The surface covered by this binder ran from a helix near the target's N-terminus, across neighbouring strands and loops with exposed nonpolar side chains, to a stretch rich in arginine. The target was a VapA/VapB family virulence-associated protein from an unclassified Streptomyces, and the binder was a helical miniprotein of 66 residues. Every structure and binding effect described here was computed, not measured.

Target sequence: MTEQKTHRTVSPEIVAHDFATSMHGAMDQRKIDATVEALLSSQTGYPATLTTWGAPLPWTKFEVAITGGKTFRGGIWRGNGNRIARPGDDTESAPGMVYTDDIDALYNNTVSCQYNATVAYVNINWFDGDSNLLGNFQAATPSTLVGVGGGSGSWS

Starting binder sequence: GKEEEARELLEDIIGFKEEIKRLDEILKNEKLTGEERKFVEREQKIFISYKEFYTKLYNKVLKELQ

Folding the sequences together gives this model.
Amino acid sequence: MTEQKTHRTVSPEIVAHDFATSMHGAMDQRKIDATVEALLSSQTGYPATLTTWGAPLPWTKFEVAITGGKTFRGGIWRGNGNRIARPGDDTESAPGMVYTDDIDALYNNTVSCQYNATVAYVNINWFDGDSNLLGNFQAATPSTLVGVGGGSGSWS
Amino acid sequence: GKEEEARELLEDIIGFKEEIKRLDEILKNEKLTGEERKFVEREQKIFISYKEFYTKLYNKVLKELQ
């Protein structure tokens, strides 16, 4: 169970660098570069809550609920990674922010996502069918669900 | 300030070292298929790269404090 004891600002430069590092060789470099540019831009923030399920499966489910808005329901493909569960992997919730310049496009066009949960932060990126970034979720609170993965889902 | 930024970066570096160690223990102690091993090795490589980057940032912040 993650404790929240201090507020911490997660640098967009750090998040963008970590995204590029994690996606190297797994995504078209031009799309990686475009996503990095978008992550470094100013965008409207919407309070949201991430909920994750720690059960070991090839496909790990999560939800991001925008306060007063829609909820993304989906999962990430971890293959064998979920069989090697971290100690204390139960249902976990983390408050954060969804950033997007067009929340209707985010709601209507999301088909895939990328999850980057480090010891320092959780970042989830949402993409349309052409791998253009539609929005992202950030939580400054450390997560116990560390890992990198791609996935799918939709907003409702 | 810069002192708090350095402290946070150091905590992150320690966390990455711990996760890298956990993954190394999995690679040594678990019976993994070839596919499973590749997956864990990729995760570990990513976190090693993160640790290296955060170390560069930390050293830069330390220089600015002097």

In each round, a script made one or two swaps in the parent sequence, meaning the best binder up to that point, and the variant was compared with that parent. Swaps always refer to binder residues.

## Round 1: F47W+F53L

F47W+F53L came out far behind in the prediction. Both phenylalanines belonged to the binder's second helix, where F47 had rested on target V146 and F53 on target I14 and H17. The variant could not be placed reliably on the target. Tryptophan may have been too bulky, or leucine a poor substitute for a flat ring, but the two effects could not be separated.

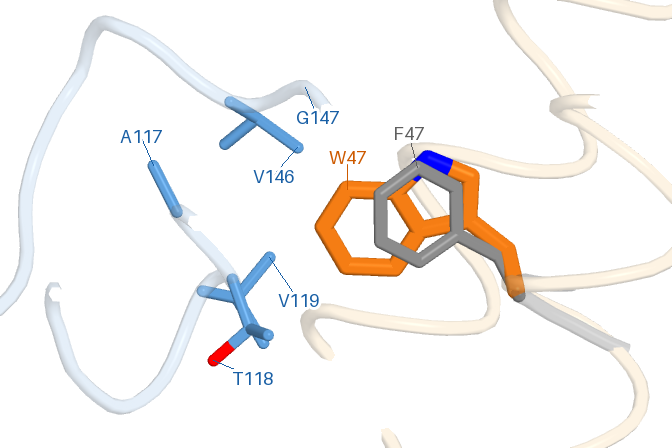
F47W laid onto the parent's pose, with the old side chain gray, the new one orange, and target residues including T118, V119 and V146 blue. Only one of the repeated predictions is pictured each time, with dashes for its possible hydrogen bonds; only those that persist from model to model count as bonds in the text.

## Round 2: D12L+Y50Q

Computed binding dropped sharply with D12L+Y50Q. On the binder's first helix, D12 had formed a salt bridge with target R8. On the second, Y50 had nestled among target D18, T21, N116 and T118, hydrogen bonding to N116 and the D18 backbone. No dependable binding arrangement emerged for the variant. Leucine cannot form a salt bridge and glutamine lacks a ring's packing surface, so either swap could have contributed.

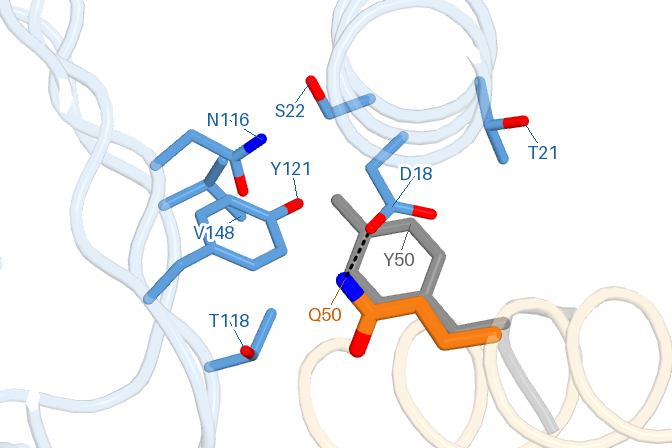
Y50Q among target D18, T21, N116 and T118.

## Round 3: L57V

L57V alone scored far below the parent sequence. Binder L57, toward the end of the second helix, had touched target I14, and with valine there the modelled complex became uncertain. Valine is also nonpolar, but it is shorter and less suited to helices. Lost reach or a less stable helix could explain why such a conservative swap cost so much.

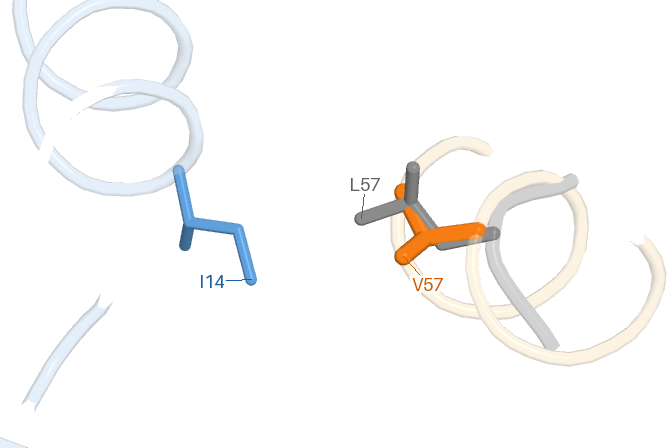
L57V beside target I14.

## Round 4: F16M+E19D

F16M+E19D was expected to reduce affinity. On the binder's first helix, F16 had covered target T118 and V119, whereas methionine reached only T118. Aspartate at binder position 19 preserved the salt bridge to target R86 but gave up glutamate's contact with target V146. Elsewhere, binder F39 picked up target G79, and binder E36 lost its salt bridge to target R83. Thinner coverage of the two target valines was a plausible cause of the decline.

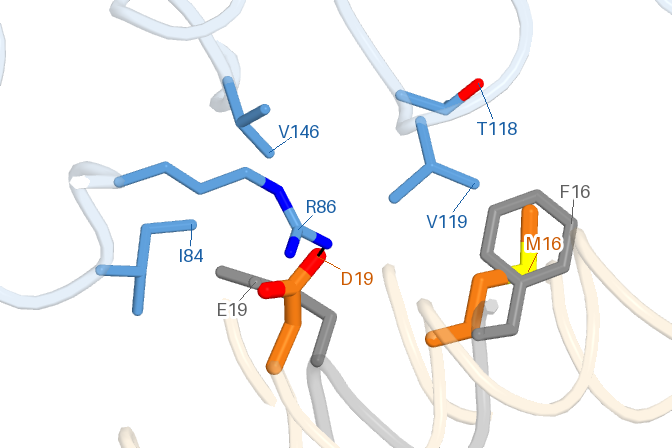
F16M+E19D with target R86, T118, V119 and V146.

## Round 5: Y54V

With Y54V, computed binding went down steeply. This tyrosine on the binder's second helix had done two jobs, leaning on target I14 and hydrogen bonding to target D18. The variant had no trustworthy placement to inspect, but a short side chain with no polar group could not have kept the hydrogen bond and probably offered less packing too.

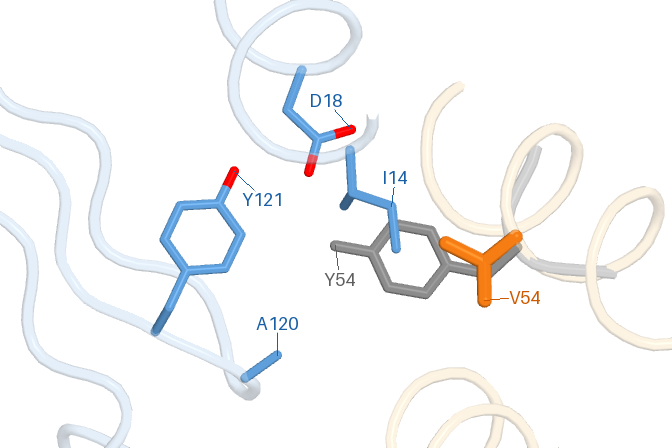
Y54V superimposed on the parent's pose, near target I14, D18, A120 and Y121.

## Round 6: E43L+F53N

The variant carrying E43L+F53N came out behind in the prediction. Midway along the binder's second helix, E43 had hydrogen bonded to the backbone of target V148, and leucine traded that bond for packing against target G147 and V148. Binder N53 still met target H17 but no longer I14.

Binder Y54 gained contact with target A120 while losing its hydrogen bond to target D18. The salt bridge from binder E8 to target R8 also disappeared, as did the contact of binder F39 with target G81. The added packing apparently did not repay these scattered losses.

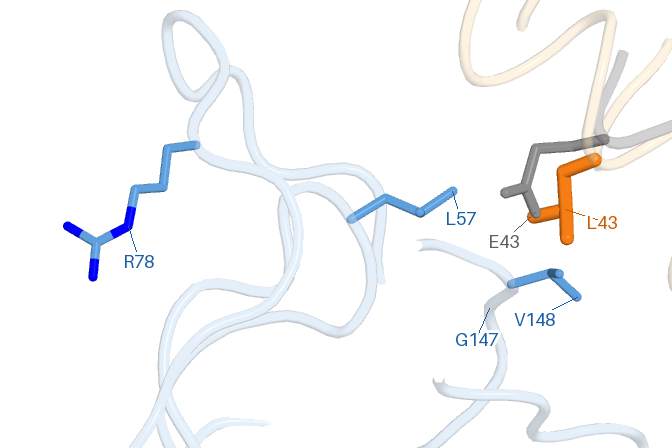
E43L near target L57, R78, G147 and V148.

## Round 7: F16S+R42E

A large reduction in affinity was predicted for F16S+R42E. Binder F16 had lain over target T118 and V119, and binder R42, on the second helix, had hydrogen bonded to the backbone of target S22. Where the variant would sit was unclear. Serine offers little nonpolar surface, and a glutamate carboxylate cannot donate a hydrogen bond as arginine does, so both helices may have lost a foothold.

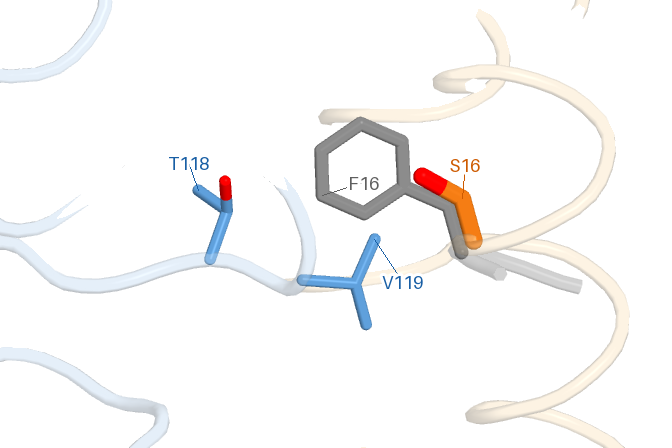
F16S opposite target T118 and V119.

## Round 8: Y54R

Y54R came out ahead in the prediction and became the parent sequence. Tyrosine's contact with target I14 and hydrogen bond to target D18 gave way to a salt bridge with that aspartate. Set beside the valine of round 5, this suggested that the ring was dispensable if its replacement could reach and pair with the target's carboxylate. Arginine is long, positively charged and comfortable in a helix, none of which is true of valine.

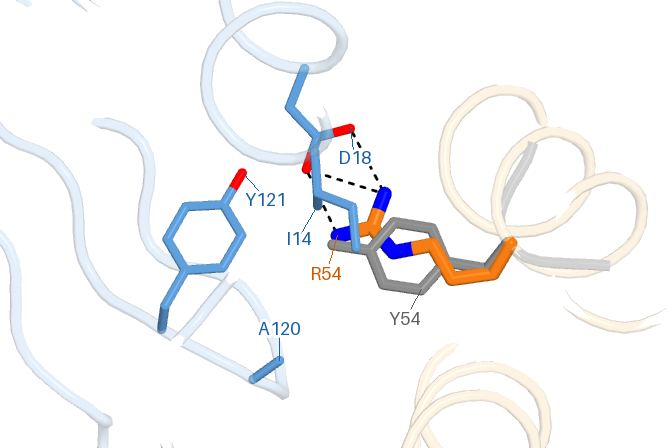
Y54R with target I14, D18, A120 and Y121.

## Round 9: F53I+L57E

F53I+L57E scored far below the new parent. Binder F53 and L57 had both pressed against target I14, with the ring also meeting target H17. The prediction yielded no convincing complex. Removing the ring while putting a charge beside an isoleucine probably spoiled this nonpolar cluster, although each swap's share was unknown.

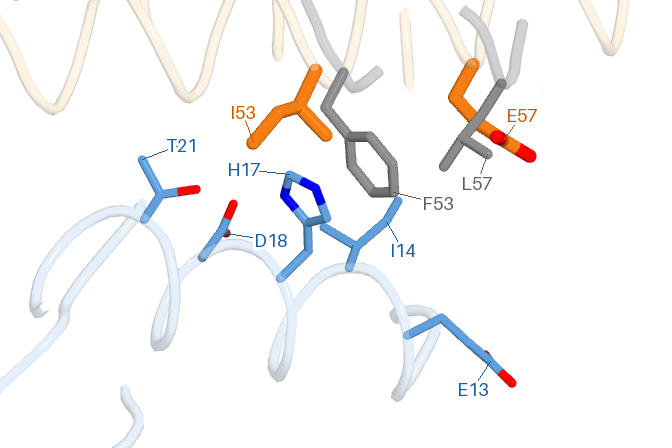
F53I+L57E along the target helix bearing E13, I14, H17 and D18.

## Round 10: R22Y

R22Y left computed binding essentially unchanged and was not kept. In the parent's model, this arginine on the binder's first helix hydrogen bonded to the backbone of target A85, whereas tyrosine lay against target R83. The salt bridge from binder E8 to target R8 and the hydrogen bond from binder E43 to the target V148 backbone were also lost. The contacts alone did not explain the even result.

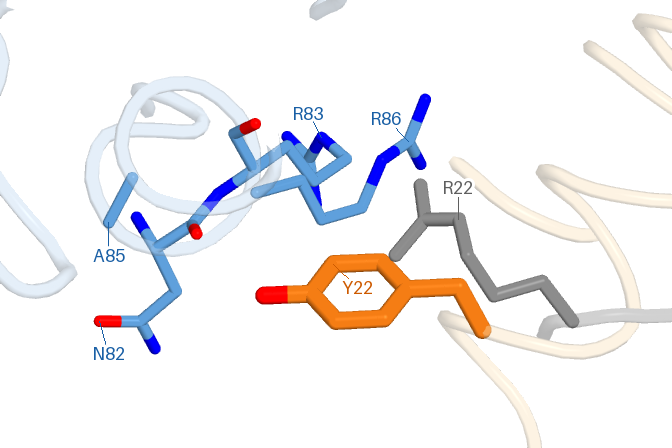
R22Y beside target N82, R83, A85 and R86.

## Round 11: E19V+Y50F

Computed binding went up with E19V+Y50F, and both swaps were carried forward. Binder E19 had touched target V146, while valine settled against target I84. Without tyrosine's hydroxyl, binder F50 made neither of the earlier hydrogen bonds, but it stayed on target D18, T21 and T118 and exchanged target N116 for V148.

Binder D12 also gained contact with target V119, and binder I26 with target R83, while binder E36 let go of target N80 and R83. Better matching of nonpolar surfaces may have outweighed the lost polar interactions, though neither swap could be credited alone.

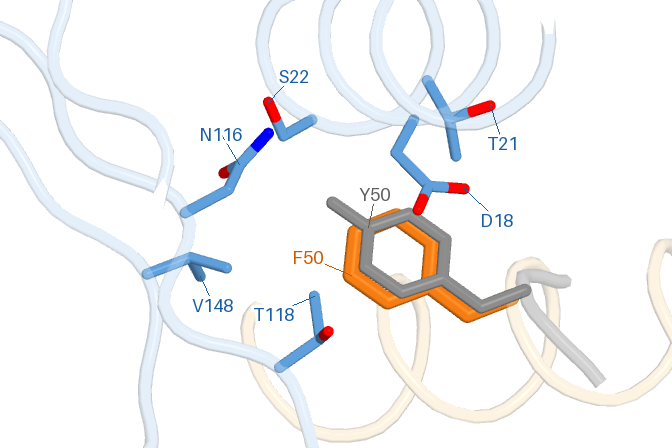
Y50F surrounded by target D18, T21, N116, T118 and V148.

## Round 12: G15L+E43W

G15L+E43W was expected to reduce affinity greatly. On the binder's first helix, G15 had only grazed target V119, and leucine made fuller contact. Tryptophan at binder position 43 spread over target G81, G147 and V148 but lost the hydrogen bond to the V148 backbone. Meanwhile, binder V19 and I26 came away from target I84 and R83, respectively. The larger side chains may have wedged the surfaces apart, gaining local packing at the expense of the overall fit.

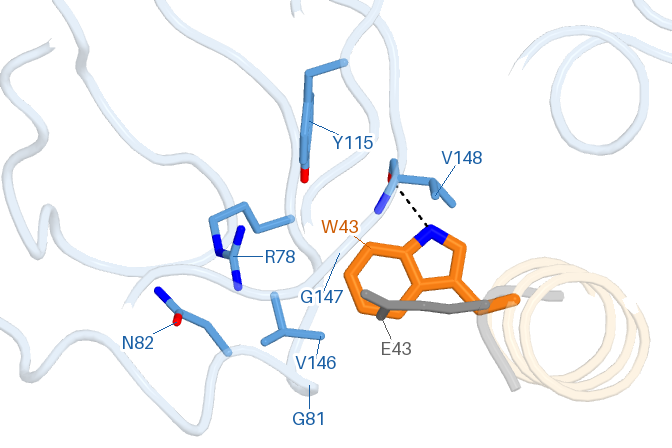
E43W amid target R78, G81, G147 and V148.

## Round 13: R22I+E36L

The prediction put R22I+E36L far behind the parent sequence. Binder R22 had lain along target I84, but isoleucine found no lasting partner. Binder E36, early in the second helix, had no stable contact in this parent, and leucine merely brushed target G81. Binder D12 also left target V119, and binder I26 left target R83. Two charged side chains had become nonpolar ones with little to bury against, probably a poor trade beside this polar stretch of the target.

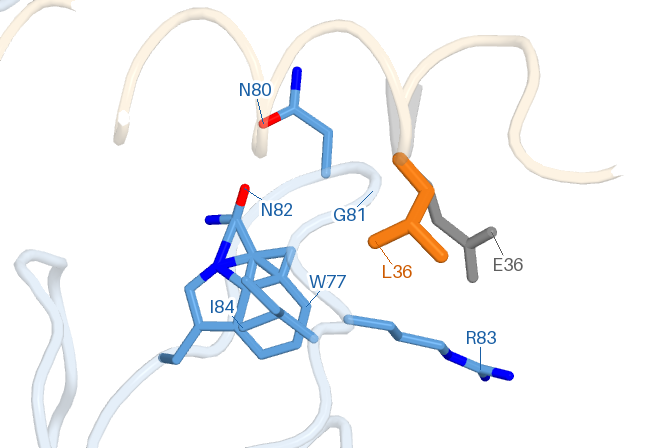
E36L near target N80, G81, R83 and I84.

## Round 14: R22E+F50Y

R22E+F50Y scored about level with the parent, which stayed in place. Binder E22 formed a salt bridge with target R83, replacing arginine's contact with target I84, and binder I26 lost touch with R83. The restored binder Y50 regained its hydrogen bonds to target N116 and the D18 backbone but left target V148. Either both swaps were nearly neutral or their effects cancelled, a further reason not to attribute round 11 to phenylalanine alone.

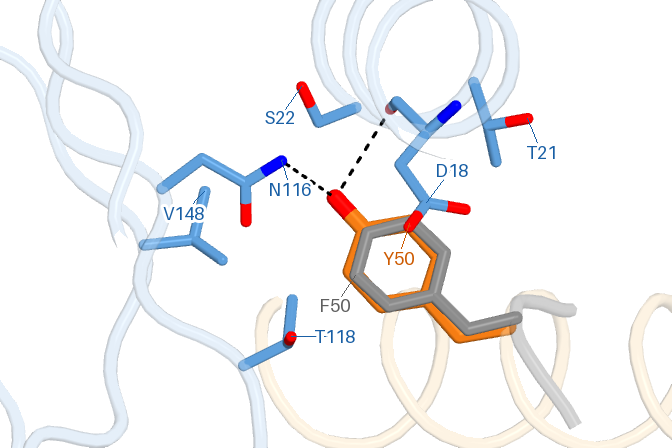
F50Y with target D18, T21, N116, T118 and V148.

## Round 15: E36H+L57A

E36H+L57A sent computed binding far down. Histidine at binder position 36 only skimmed target N80, and alanine at binder position 57 no longer reached target I14. The contacts of binder V19 with target I84 and binder I26 with target R83 vanished as well. The result echoed round 3, where shortening the same leucine was costly by itself, although histidine might have added to the damage here.

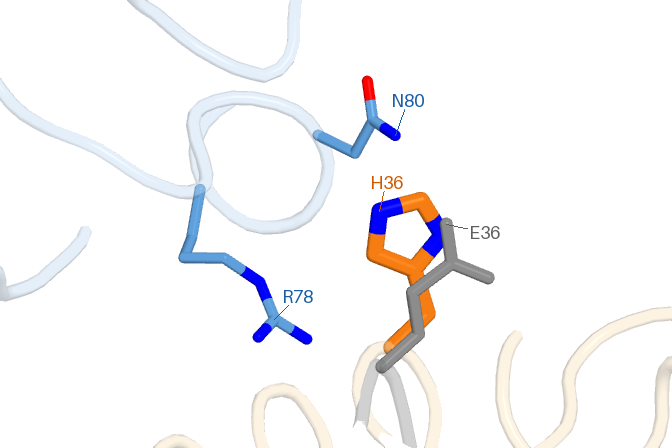
E36H next to target R78 and N80.

## Round 16: V40T+F53Y

V40T+F53Y was expected to enhance affinity, and the pair entered the parent sequence. On the binder's second helix, V40 had made only glancing contact with target N80. Threonine, similar in shape but bearing a hydroxyl, both packed against that asparagine and hydrogen bonded to it. Binder Y53 preserved the ring's contacts with target I14 and H17.

Around the threonine, binder E43 gained a hydrogen bond to target N80, binder F39 met target W59, and binder E36 recovered its salt bridge with target R83. This suggested a closer fit to the target loop, although neither swap was tested separately.

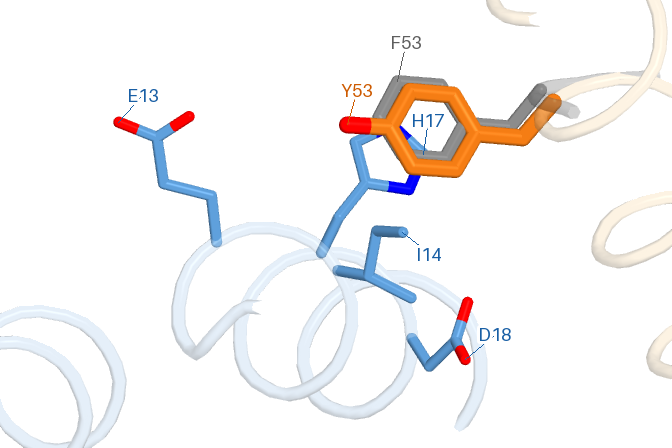
F53Y facing target E13, I14, H17 and D18.

## Round 17: E4K

E4K made no appreciable difference to computed binding and was not adopted. Near the start of the binder's first helix, neither glutamate nor lysine held a consistent contact with the target, which probably explained why reversing the charge mattered so little.

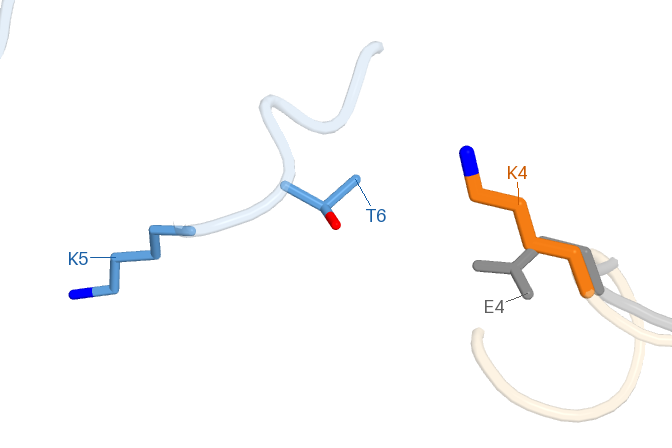
E4K with target K5 and T6.

## The final design

The best design was the one from round 16, carrying E19V+V40T+Y50F+F53Y+Y54R. It came out far ahead of the starting binder in the prediction, and its interface was modelled with confidence.

Final binder sequence: GKEEEARELLEDIIGFKEVIKRLDEILKNEKLTGEERKFTEREQKIFISFKEYRTKLYNKVLKELQ

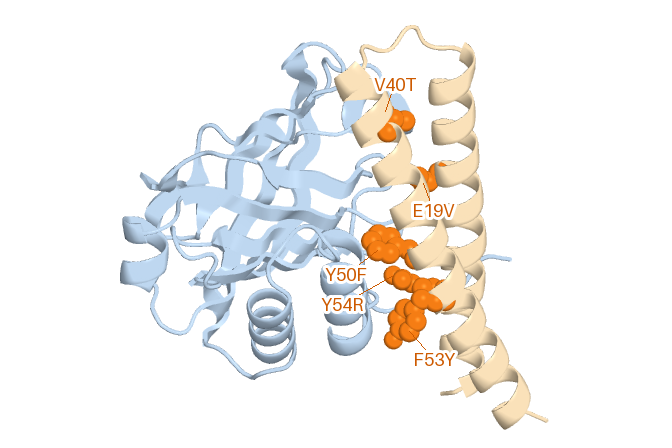
The whole final complex, with the target pale blue, the binder pale orange, and side chains that differ from the start as orange spheres.

## What this target wanted from a binder

Along the target's N-terminal helix, the predictions favored broad packing beside a well-placed charge. That meant leucine at binder position 57 against target I14, an aromatic ring at binder position 53 over target I14 and H17, and arginine at binder position 54 paired with target D18. At binder position 50, both phenylalanine and tyrosine appeared in well-scoring designs.

In the middle of the site, the favored designs kept binder F16 on target T118 and V119 and binder F47 on target V146. The best also had a small nonpolar residue, binder V19, between target I84 and V146. Around this core the preference was for polar partners: binder T40 and E43 for target N80, binder E36 for target R83, binder R42 for the target S22 backbone, and binder E8 and D12 for target R8. Many of these preferences rested on paired swaps or on modelled contacts alone, so they were less certain than those at binder positions 54 and 57. Binder position 4 tolerated lysine, and position 22 tolerated tyrosine.

The predictions went against shortening binder L57 and against valine at binder position 54. They also disfavored variants that removed the binder's rings at 16, 50 or 53, put tryptophan at 43 or 47, or placed nonpolar side chains where little could cover them. Both variants that exchanged binder E43 for a hydrophobic residue fell behind despite added local packing, so the predictions favored keeping its hydrogen bond to the target backbone.